Target: ferrous iron transport protein A from Chloroflexota, sequence MPQRSRPINDSARRAAGTARGKKGGFMPGIGLDELPTGGQAEIIFLAGGGAVTGRLAALGFVPGAHVSMVQNFGRGPLIVSVVHTRVALGRGEAIKIRTRRLG

Starting binder: SINNLPIKVPKPDEESVKTLSIKEAKKYIKYFERLIKENPDNKGLKAWYKLLKDRLKELEAEEAAQ

Folding the sequences together gives this model.
């Protein structure tokens, strides 16, 4: 049964692949790319391989950190505030930063 | 204010500019020009600016070829 039945064990497959924009329904929280300008959020976790998460953590994106969206035009790079600094991020990195909105 | 905070700019990501329209690319170029004026020694901002300018040139060439 190649196409797998589904469900229950499908969680693993959500590995979702970067199709985040695809279907955020399978990843907890919202990607940082979805936080509108002026929005505030708390980081829940970083999705991605160790090298990516290490770079993001070095910039201050760690679970529990508070972030504010300085500029999000809907596409293209984001400007985000974290740890008393601003960071310019590409959307491929931003989607991997999972957050819960704070207000 | 938050606009006065220092800005860190990791290596730009080409994928992030590939989906921009010409109008969006021009908007970002103007935005990054302002950031560069405010932070003239920030090499990362200049790298994003170059990526955006190069992408705009590609988009305009594609439009002219249609």
């Amino acid at each position: 049964m190649p196409q797998r039945s589904r469900p229950i064990n499908d969680s693993a497959r959500r590995a979702a692949g970067t199709a985040r924009g695809k279907k955020g329904g399978f990843m907890p929280g919202i990607g940082l790319d979805e936080l509108p300008t002026g929005g505030q959020a708390e980081i829940i976790f970083l999705a991605g391989g160790g090298a990516v998460t290490g770079r993001l953590a070095a910039l201050g994106f760690v679970p529990g950190a508070h972030v504010s969206m300085v500029q999000n035009f809907g596409r293209g790079p984001l400007i985000v505030s974290v740890v008393h600094t601003r960071v310019a991020l590409g959307r491929g990195e931003a989607i991997k930063i999972r957050t819960r909105r704070l207000g | 204010s938050i606009n006065n905070l220092p800005i860190k700019v990791p290596k730009p990501d080409e994928e992030s500019v590939k989906t921009l329209s010409i109008k969006e690319a021009k908007k970002y170029i103007k935005y990054f020009e302002r950031l560069i004026k405010e932070n003239p020694d920030n090499k990362g901002l200049k790298a994003w600016y170059k990526l955006l300018k190069d992408r705009l040139k590609e988009l305009e060439a594609e439009e002219a070829a249609q």

All structures and binding outcomes here are computed predictions, and none has been tested by experiment.

## Round 1: L5K and E24Q

The binder's Leu5 lies against the target's His84 and Thr85, with a backbone hydrogen bond to Arg86, while its Glu24 only grazes Arg75. What happens with L5K and E24Q together?

Prediction: Computed binding goes down sharply, and no reliable bound structure emerges. Both mutations make the binder more positive near target arginines, which may be unfavorable, but their effects cannot be separated.

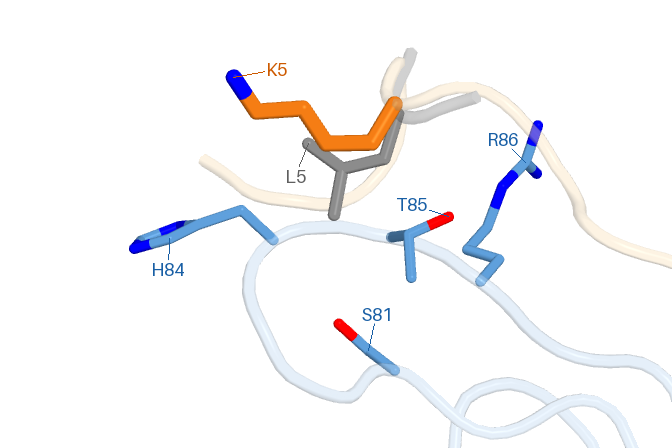
L5K near the target's His84, Thr85 and Arg86, with the old side chain gray, the new one orange and target residues blue. These views use one predicted model apiece and draw its polar contacts as dashes; a bond that most other predictions lack is treated as absent in the text.

## Round 2: I7V

Ile7, in the binder's opening loop, rests on the target's Arg86. How does I7V, which removes one carbon, compare with the parent, the best design so far?

Prediction: It ranks far worse, and its placement on the target is uncertain. Isoleucine's extra reach may be needed to seat this loop against the target's strand.

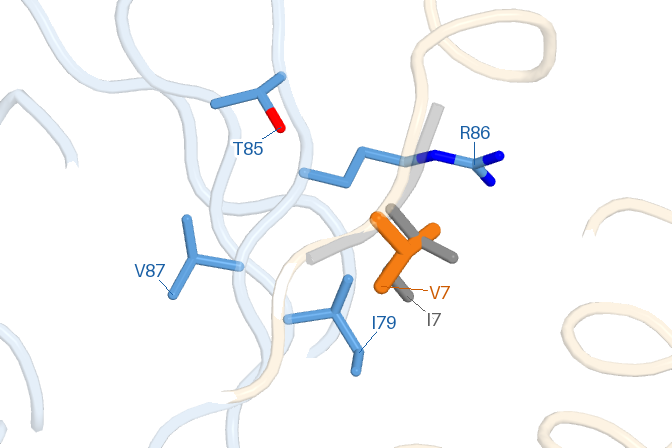
I7V near the target's Ile79, Thr85, Arg86 and Val87.

## Round 3: L5V

L5V alone shortens the binder's side chain that covers the target's His84 and Thr85, while keeping it nonpolar. How does it fare?

Prediction: Computed binding goes far down, with no dependable docking position. Being hydrophobic is apparently not enough here, and valine may be too short to cover the same surface.

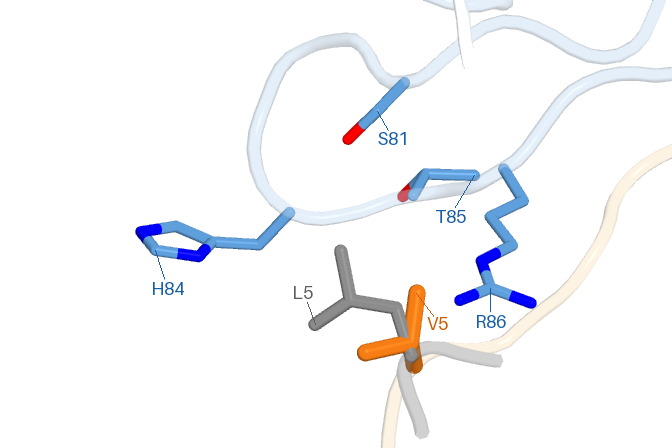
L5V near the target's Ser81, His84, Thr85 and Arg86.

## Round 4: K8Y and T19D

The binder's Lys8 touches the target's Leu59 and forms backbone-to-backbone hydrogen bonds with Arg86 and Ala88. Its Thr19 just brushes Arg75. What do K8Y and T19D do?

Prediction: The design ranks better and becomes the parent. Tyr8 keeps the old contacts and adds Thr85, while the backbone of Asp19 hydrogen-bonds to Arg75. The binder's Pro10 and Trp48 reach the target's Leu89, although Val9 leaves Ala88. A ring may cover Leu59 and Thr85 well, and a more negative binder may suit the nearby arginines, but either mutation could account for the gain.

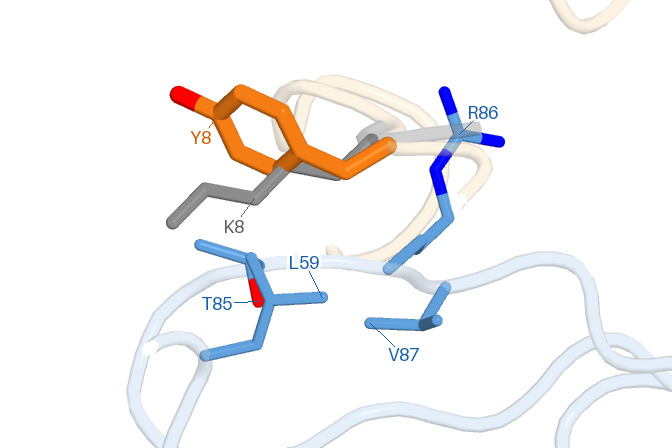
K8Y near the target's Leu59, Thr85, Arg86 and Val87.

## Round 5: Y8H and Y28F

The parent's Tyr8 covers the target's Leu59 and Thr85. Tyr28, in the binder's second helix, lies along Phe73, Arg75, Gly76 and Pro77, hydrogen-bonding to the backbone of Arg75 and Pro77. What follows from Y8H with Y28F?

Prediction: The pair ranks far worse. His8 retains the same partners, and Phe28 keeps its packing but has no hydroxyl for hydrogen bonding. The binder also loses its Leu89 contacts and the packing of Leu5 on Arg86. The missing hydroxyl, the smaller ring at position 8, or both could be responsible.

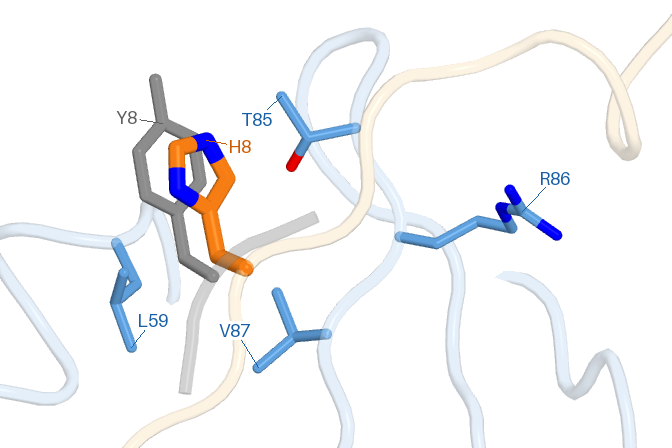
Y8H near the target's Leu59, Thr85, Arg86 and Val87.

## Round 6: N3Y and D13H

The binder's Asn3 hydrogen-bonds through its backbone to the target's Arg86. Its Asp13 touches Gly90 and bonds to the backbone of Gly92. What if N3Y and D13H put rings in both places?

Prediction: Computed binding goes down steeply, leaving no trustworthy complex to inspect. Histidine may be unable to replace aspartate as an acceptor for the target's backbone, though Tyr3 could equally be the cause.

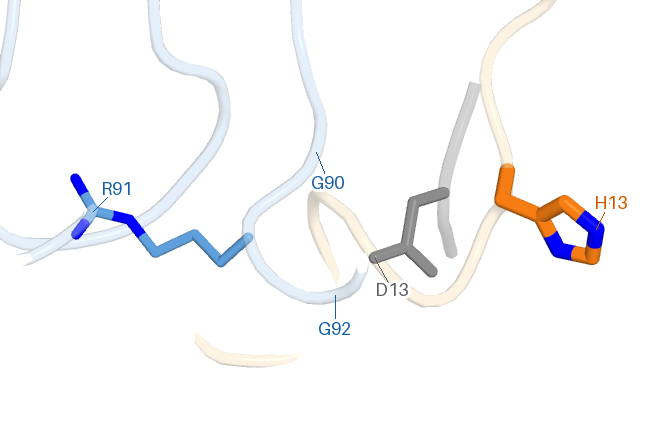
D13H near the target's Gly90, Arg91 and Gly92.

## Round 7: L5G

The parent's Leu5 now nestles against the target's His84, Thr85 and Arg86. What is the effect of L5G, which removes the side chain?

Prediction: This design ranks far worse. Gly5 makes no lasting contact, and other binder residues let go too: Ile2 of Val70, Asn3 of Arg86 and Pro10 of Leu59. Lost packing and added flexibility probably loosen the whole segment.

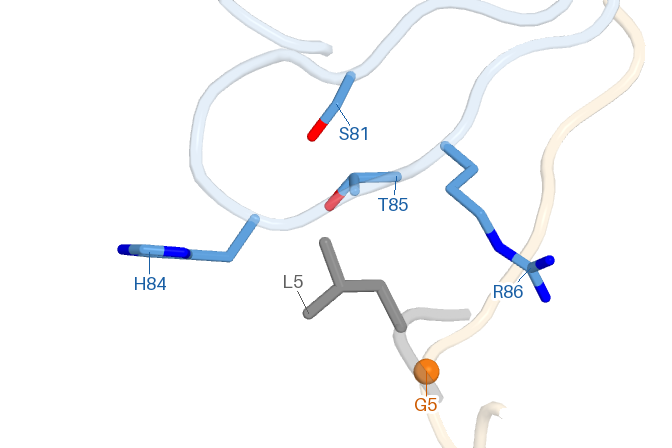
L5G near the target's Ser81, His84, Thr85 and Arg86.

## Round 8: Y8R

Y8R replaces the binder's ring on the target's Leu59 and Thr85 with a long, positive side chain. Which way does the ranking move?

Prediction: The design ranks worse. Arg8 keeps Leu59 and the backbone pairing, and adds a hydrogen bond to the backbone of Ala58, but gives up Thr85. Val9 returns to Ala88, while the Leu89 contacts and the packing of Leu5 on Arg86 disappear. The new bond seems not to make up for tyrosine's broad surface.

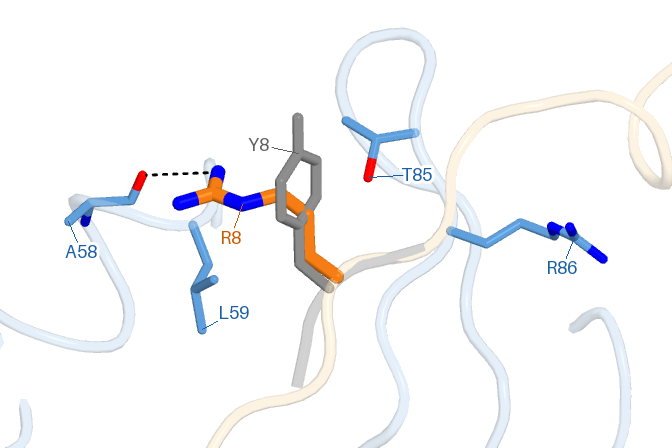
Y8R near the target's Ala58, Leu59, Thr85 and Arg86.

## Round 9: N39Y

Asn39, in the loop after the binder's second helix, has only a glancing contact with the target's Arg86. How does N39Y do?

Prediction: Computed binding goes down heavily, and the binder cannot be placed with confidence. So faint a contact does not explain the drop. Tyrosine might disturb the binder's own turn or crowd Arg86.

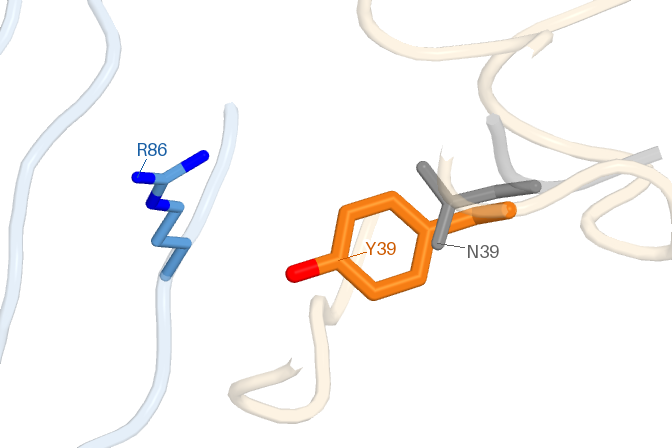
N39Y near the target's Arg86.

## Round 10: L5Q

L5Q puts a polar side chain of similar size where the binder's leucine meets the target's His84, Thr85 and Arg86. What is the result?

Prediction: It ranks far worse than the parent. Gln5 stays on His84 and Thr85, keeps the backbone bond to Arg86 and adds a hydrogen bond to Ser81. Farther along, Val9 touches Ala88, but Pro10 comes away from Leu59, Val87 and Leu89. The polar group may shift the loop at the cost of hydrophobic packing.

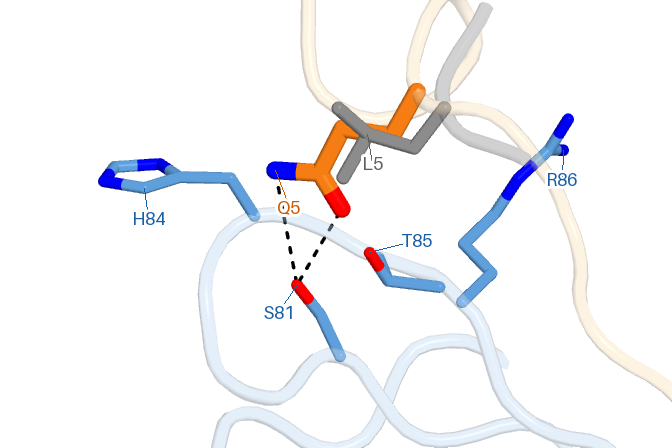
L5Q near the target's Ser81, His84, Thr85 and Arg86.

## Round 11: Y28K and F32Y

The binder's Tyr28 packs along and hydrogen-bonds to the target's loop from Phe73 to Pro77, and its Phe32 sits on Pro77. How do Y28K and F32Y compare?

Prediction: Computed binding goes far down, and no convincing bound arrangement is found. Lysine would bring a positive charge near Arg75, and Tyr32 a hydroxyl into a nonpolar contact. Either might be costly.

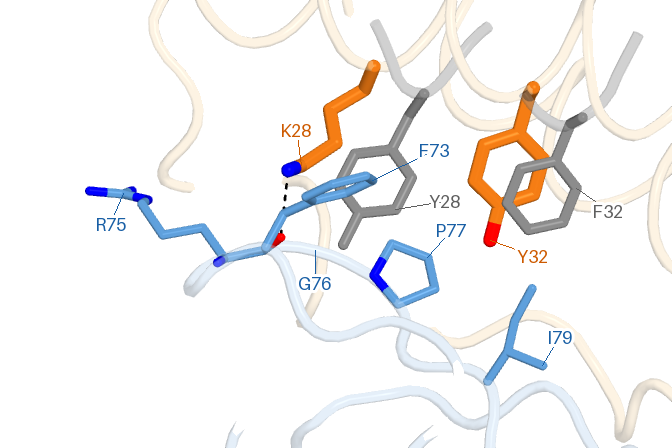
Y28K and F32Y near the target's Phe73, Arg75, Gly76, Pro77 and Ile79.

## Round 12: K11L and F32V

The binder's Lys11 skims the target's Arg55 and Glu93, while its Phe32 leans on Pro77. What comes of K11L with F32V?

Prediction: Together they rank far worse. Neither new residue holds a consistent contact with the target. Val9 and Trp48 meet Ala88, but Pro10 loses Leu59 and Leu89, and Leu5 no longer packs on Arg86. Valine is probably too small to reach Pro77, although Leu11 may share the blame.

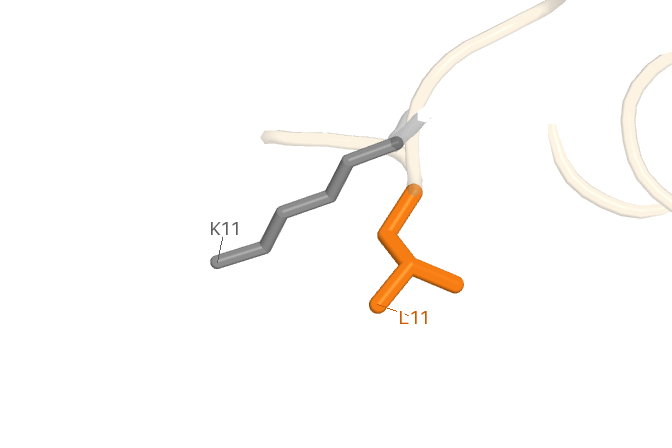
K11L, with the old binder laid onto the new pose and no target residue close enough to draw.

## Round 13: N3E

The binder's Asn3 contacts the target's Arg86 through a backbone hydrogen bond. What does N3E, which adds a negative charge, do?

Prediction: Computed binding goes up, and this design is the new parent. Glu3 makes the same backbone bond, so the contacts do not explain the gain. A general attraction to Arg86 is plausible, though no salt bridge appears.

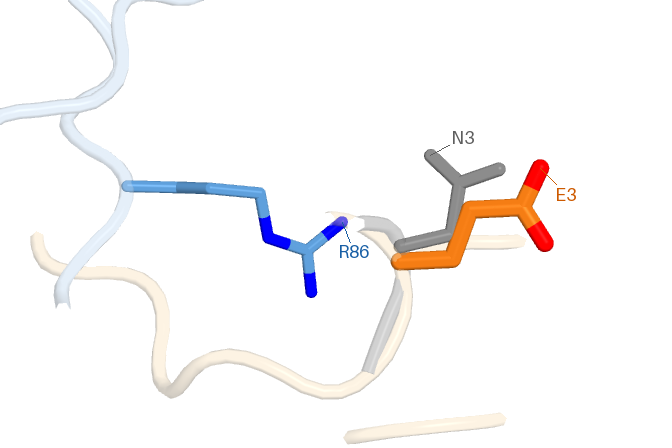
N3E near the target's Arg86.

## Round 14: Y28N

The binder's Tyr28 spans the target's Phe73, Arg75, Gly76 and Pro77, bonding to the backbone of Arg75 and Pro77. Y28N swaps the ring for a small amide. Where does it rank?

Prediction: It ranks far better and takes over as the parent. Asn28 keeps only the packing on Phe73 and the bond to the Arg75 backbone. The binder's Ser16 gains Gly90, its Glu24 trades a salt bridge with Arg75 for packing against it, and Pro10 loses Leu89. Its Asp13 also ends up near the like-charged Glu93. A compact polar residue may let the helix settle more comfortably against the target's loop, though the contacts only partly explain so large a gain.

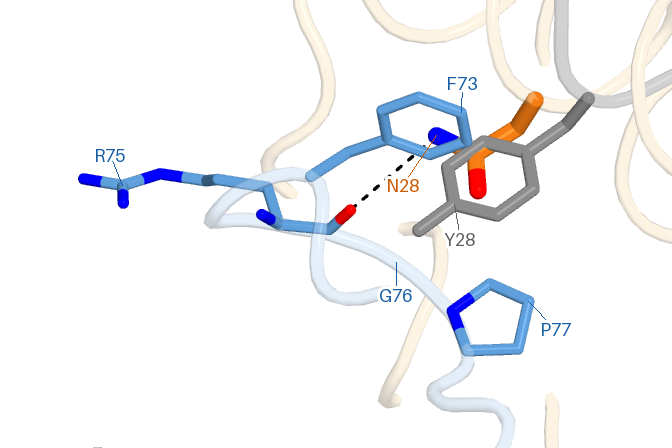
Y28N near the target's Phe73, Arg75, Gly76 and Pro77.

## Round 15: E3A and Y31F

The parent's Glu3 has a backbone bond to the target's Arg86, and its Tyr31 lies on Gln71, Phe73 and Ile79. What happens when E3A and Y31F remove a charge and a hydroxyl?

Prediction: Computed binding goes down sharply. Both positions keep their contacts and Val9 gains Ala88, but the binder's Ile2 loses Val70 and its backbone bond to Arg86, and Pro10 loses a backbone bond to Arg55. Losing the charge would fit round 13, but a role for Y31F cannot be excluded.

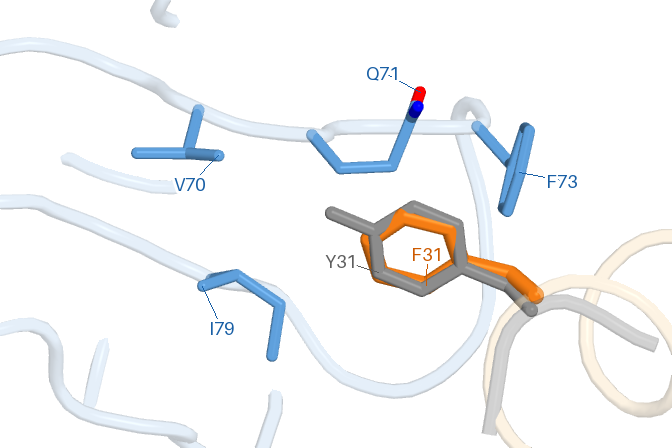
Y31F near the target's Val70, Gln71, Phe73 and Ile79.

## Round 16: P6A

The binder's Pro6 pairs backbone to backbone with the target's Arg86. How does the more flexible P6A behave?

Prediction: The design ranks far worse. Ala6 merely grazes Thr85 and Arg86, Ile2 and Glu3 lose their bonds to Arg86, and Ile2 leaves Val70. Asp13 gains bonds to the backbone of the target's Arg91 and Gly92. Proline's ring probably holds the start of the binder in shape for pairing.

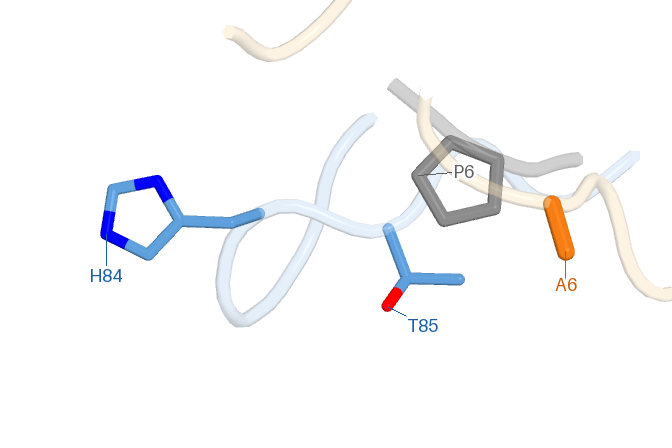
P6A near the target's His84 and Thr85.

## Round 17: L5M

The current parent's Leu5 covers the target's His84 and Thr85, with its backbone bonded to Arg86. What does L5M change?

Prediction: Computed binding stays about level, so the parent is kept. Met5 makes the same contacts, and the binder's Asp13 is no longer close to the target's Glu93. Unlike lysine, valine, glycine and glutamine, methionine offers both reach and nonpolar character, which is likely what this site needs.

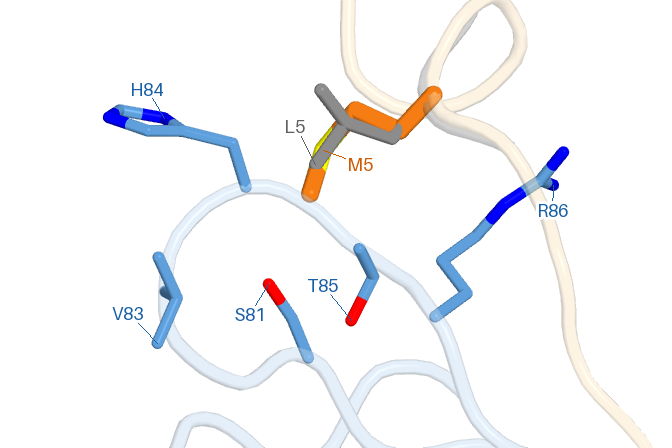
L5M near the target's Ser81, Val83, His84, Thr85 and Arg86.

## Round 18: L5M and K27R

Alongside L5M, at the contact with the target's His84 and Thr85, K27R replaces a binder lysine that rests on Phe73. How does the combination do?

Prediction: It ranks about the same, and neither mutation is carried forward. Met5 matches leucine's contacts, while Arg27 stays on Phe73 and hydrogen-bonds to its backbone. Glu24 regains its salt bridge with Arg75 and Asp13 is clear of Glu93, but Asn28 loses its bond to Arg75. These shifts may cancel out.

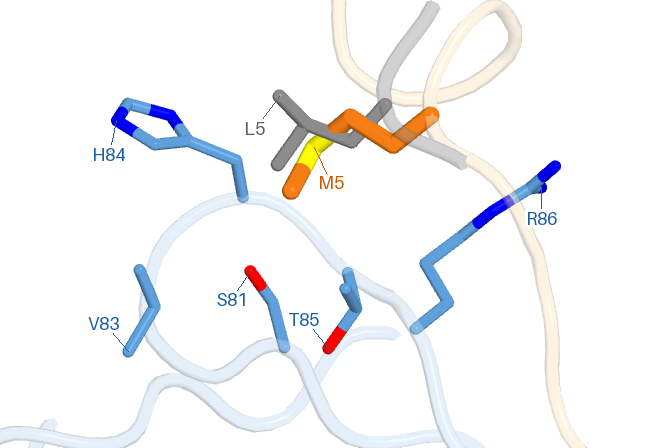
L5M near the target's Ser81, Val83, His84, Thr85 and Arg86.

## Round 19: K27R

What does K27R do by itself, where the binder's lysine lies on the target's Phe73?

Prediction: Computed binding is essentially unchanged, and the parent remains. Arg27 again packs on Phe73 and bonds to its backbone, and the salt bridge from Glu24 to Arg75 returns. These polar contacts may be too exposed to water to add much.

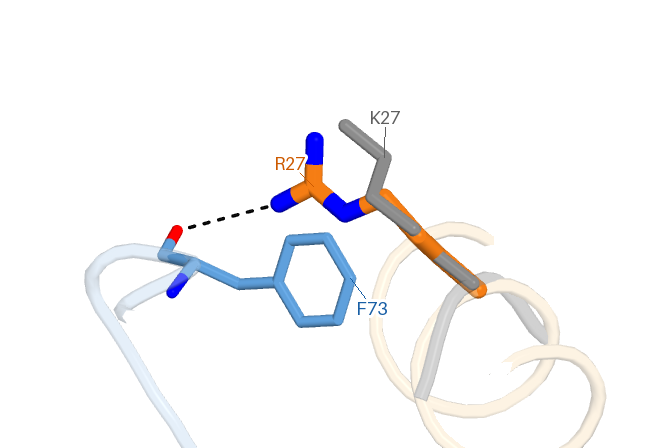
K27R near the target's Phe73.

## The resulting design

The best design is the one from round 14, carrying N3E, K8Y, T19D and Y28N. It ranks far better than the start, and its interface is predicted with confidence.

Its sequence is SIENLPIYVPKPDEESVKDLSIKEAKKNIKYFERLIKENPDNKGLKAWYKLLKDRLKELEAEEAAQ

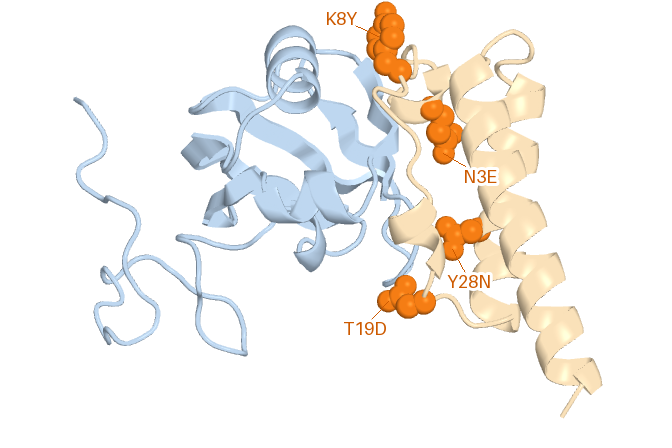
The whole final complex, with the target pale blue, the binder pale orange and the side chains that differ from the start as orange spheres.

## What this target wants

The predictions favor an extended binder segment lying along the target's strand from Thr85 to Ala88, with backbone hydrogen bonds centered on Arg86. In that segment they prefer glutamate at position 3, leucine or methionine at 5, rigid proline at 6 and isoleucine at 7. Tyrosine at 8 covers the target's Leu59 and Thr85 and outranks arginine. Pro10 adds packing on the target's Leu56 and Val87.

The binder's second helix meets the target's loop around Phe73 and Pro77. Here the predictions favor small, polar asparagine at 28 and accept lysine or arginine at 27. Tyr31, Phe32, Leu35 and the third helix's Trp48 supply packing across the target's Phe73, Pro77, Ile79 and Leu89, though none was tested alone. Neither was Asp19.

The predictions argue against short or polar side chains at binder position 5, valine at 7, losing the proline at 6 and tyrosine at 39. They also discourage trading packing for a hydrogen bond, since both Gln5 and Arg8 gain a bond and lower computed binding.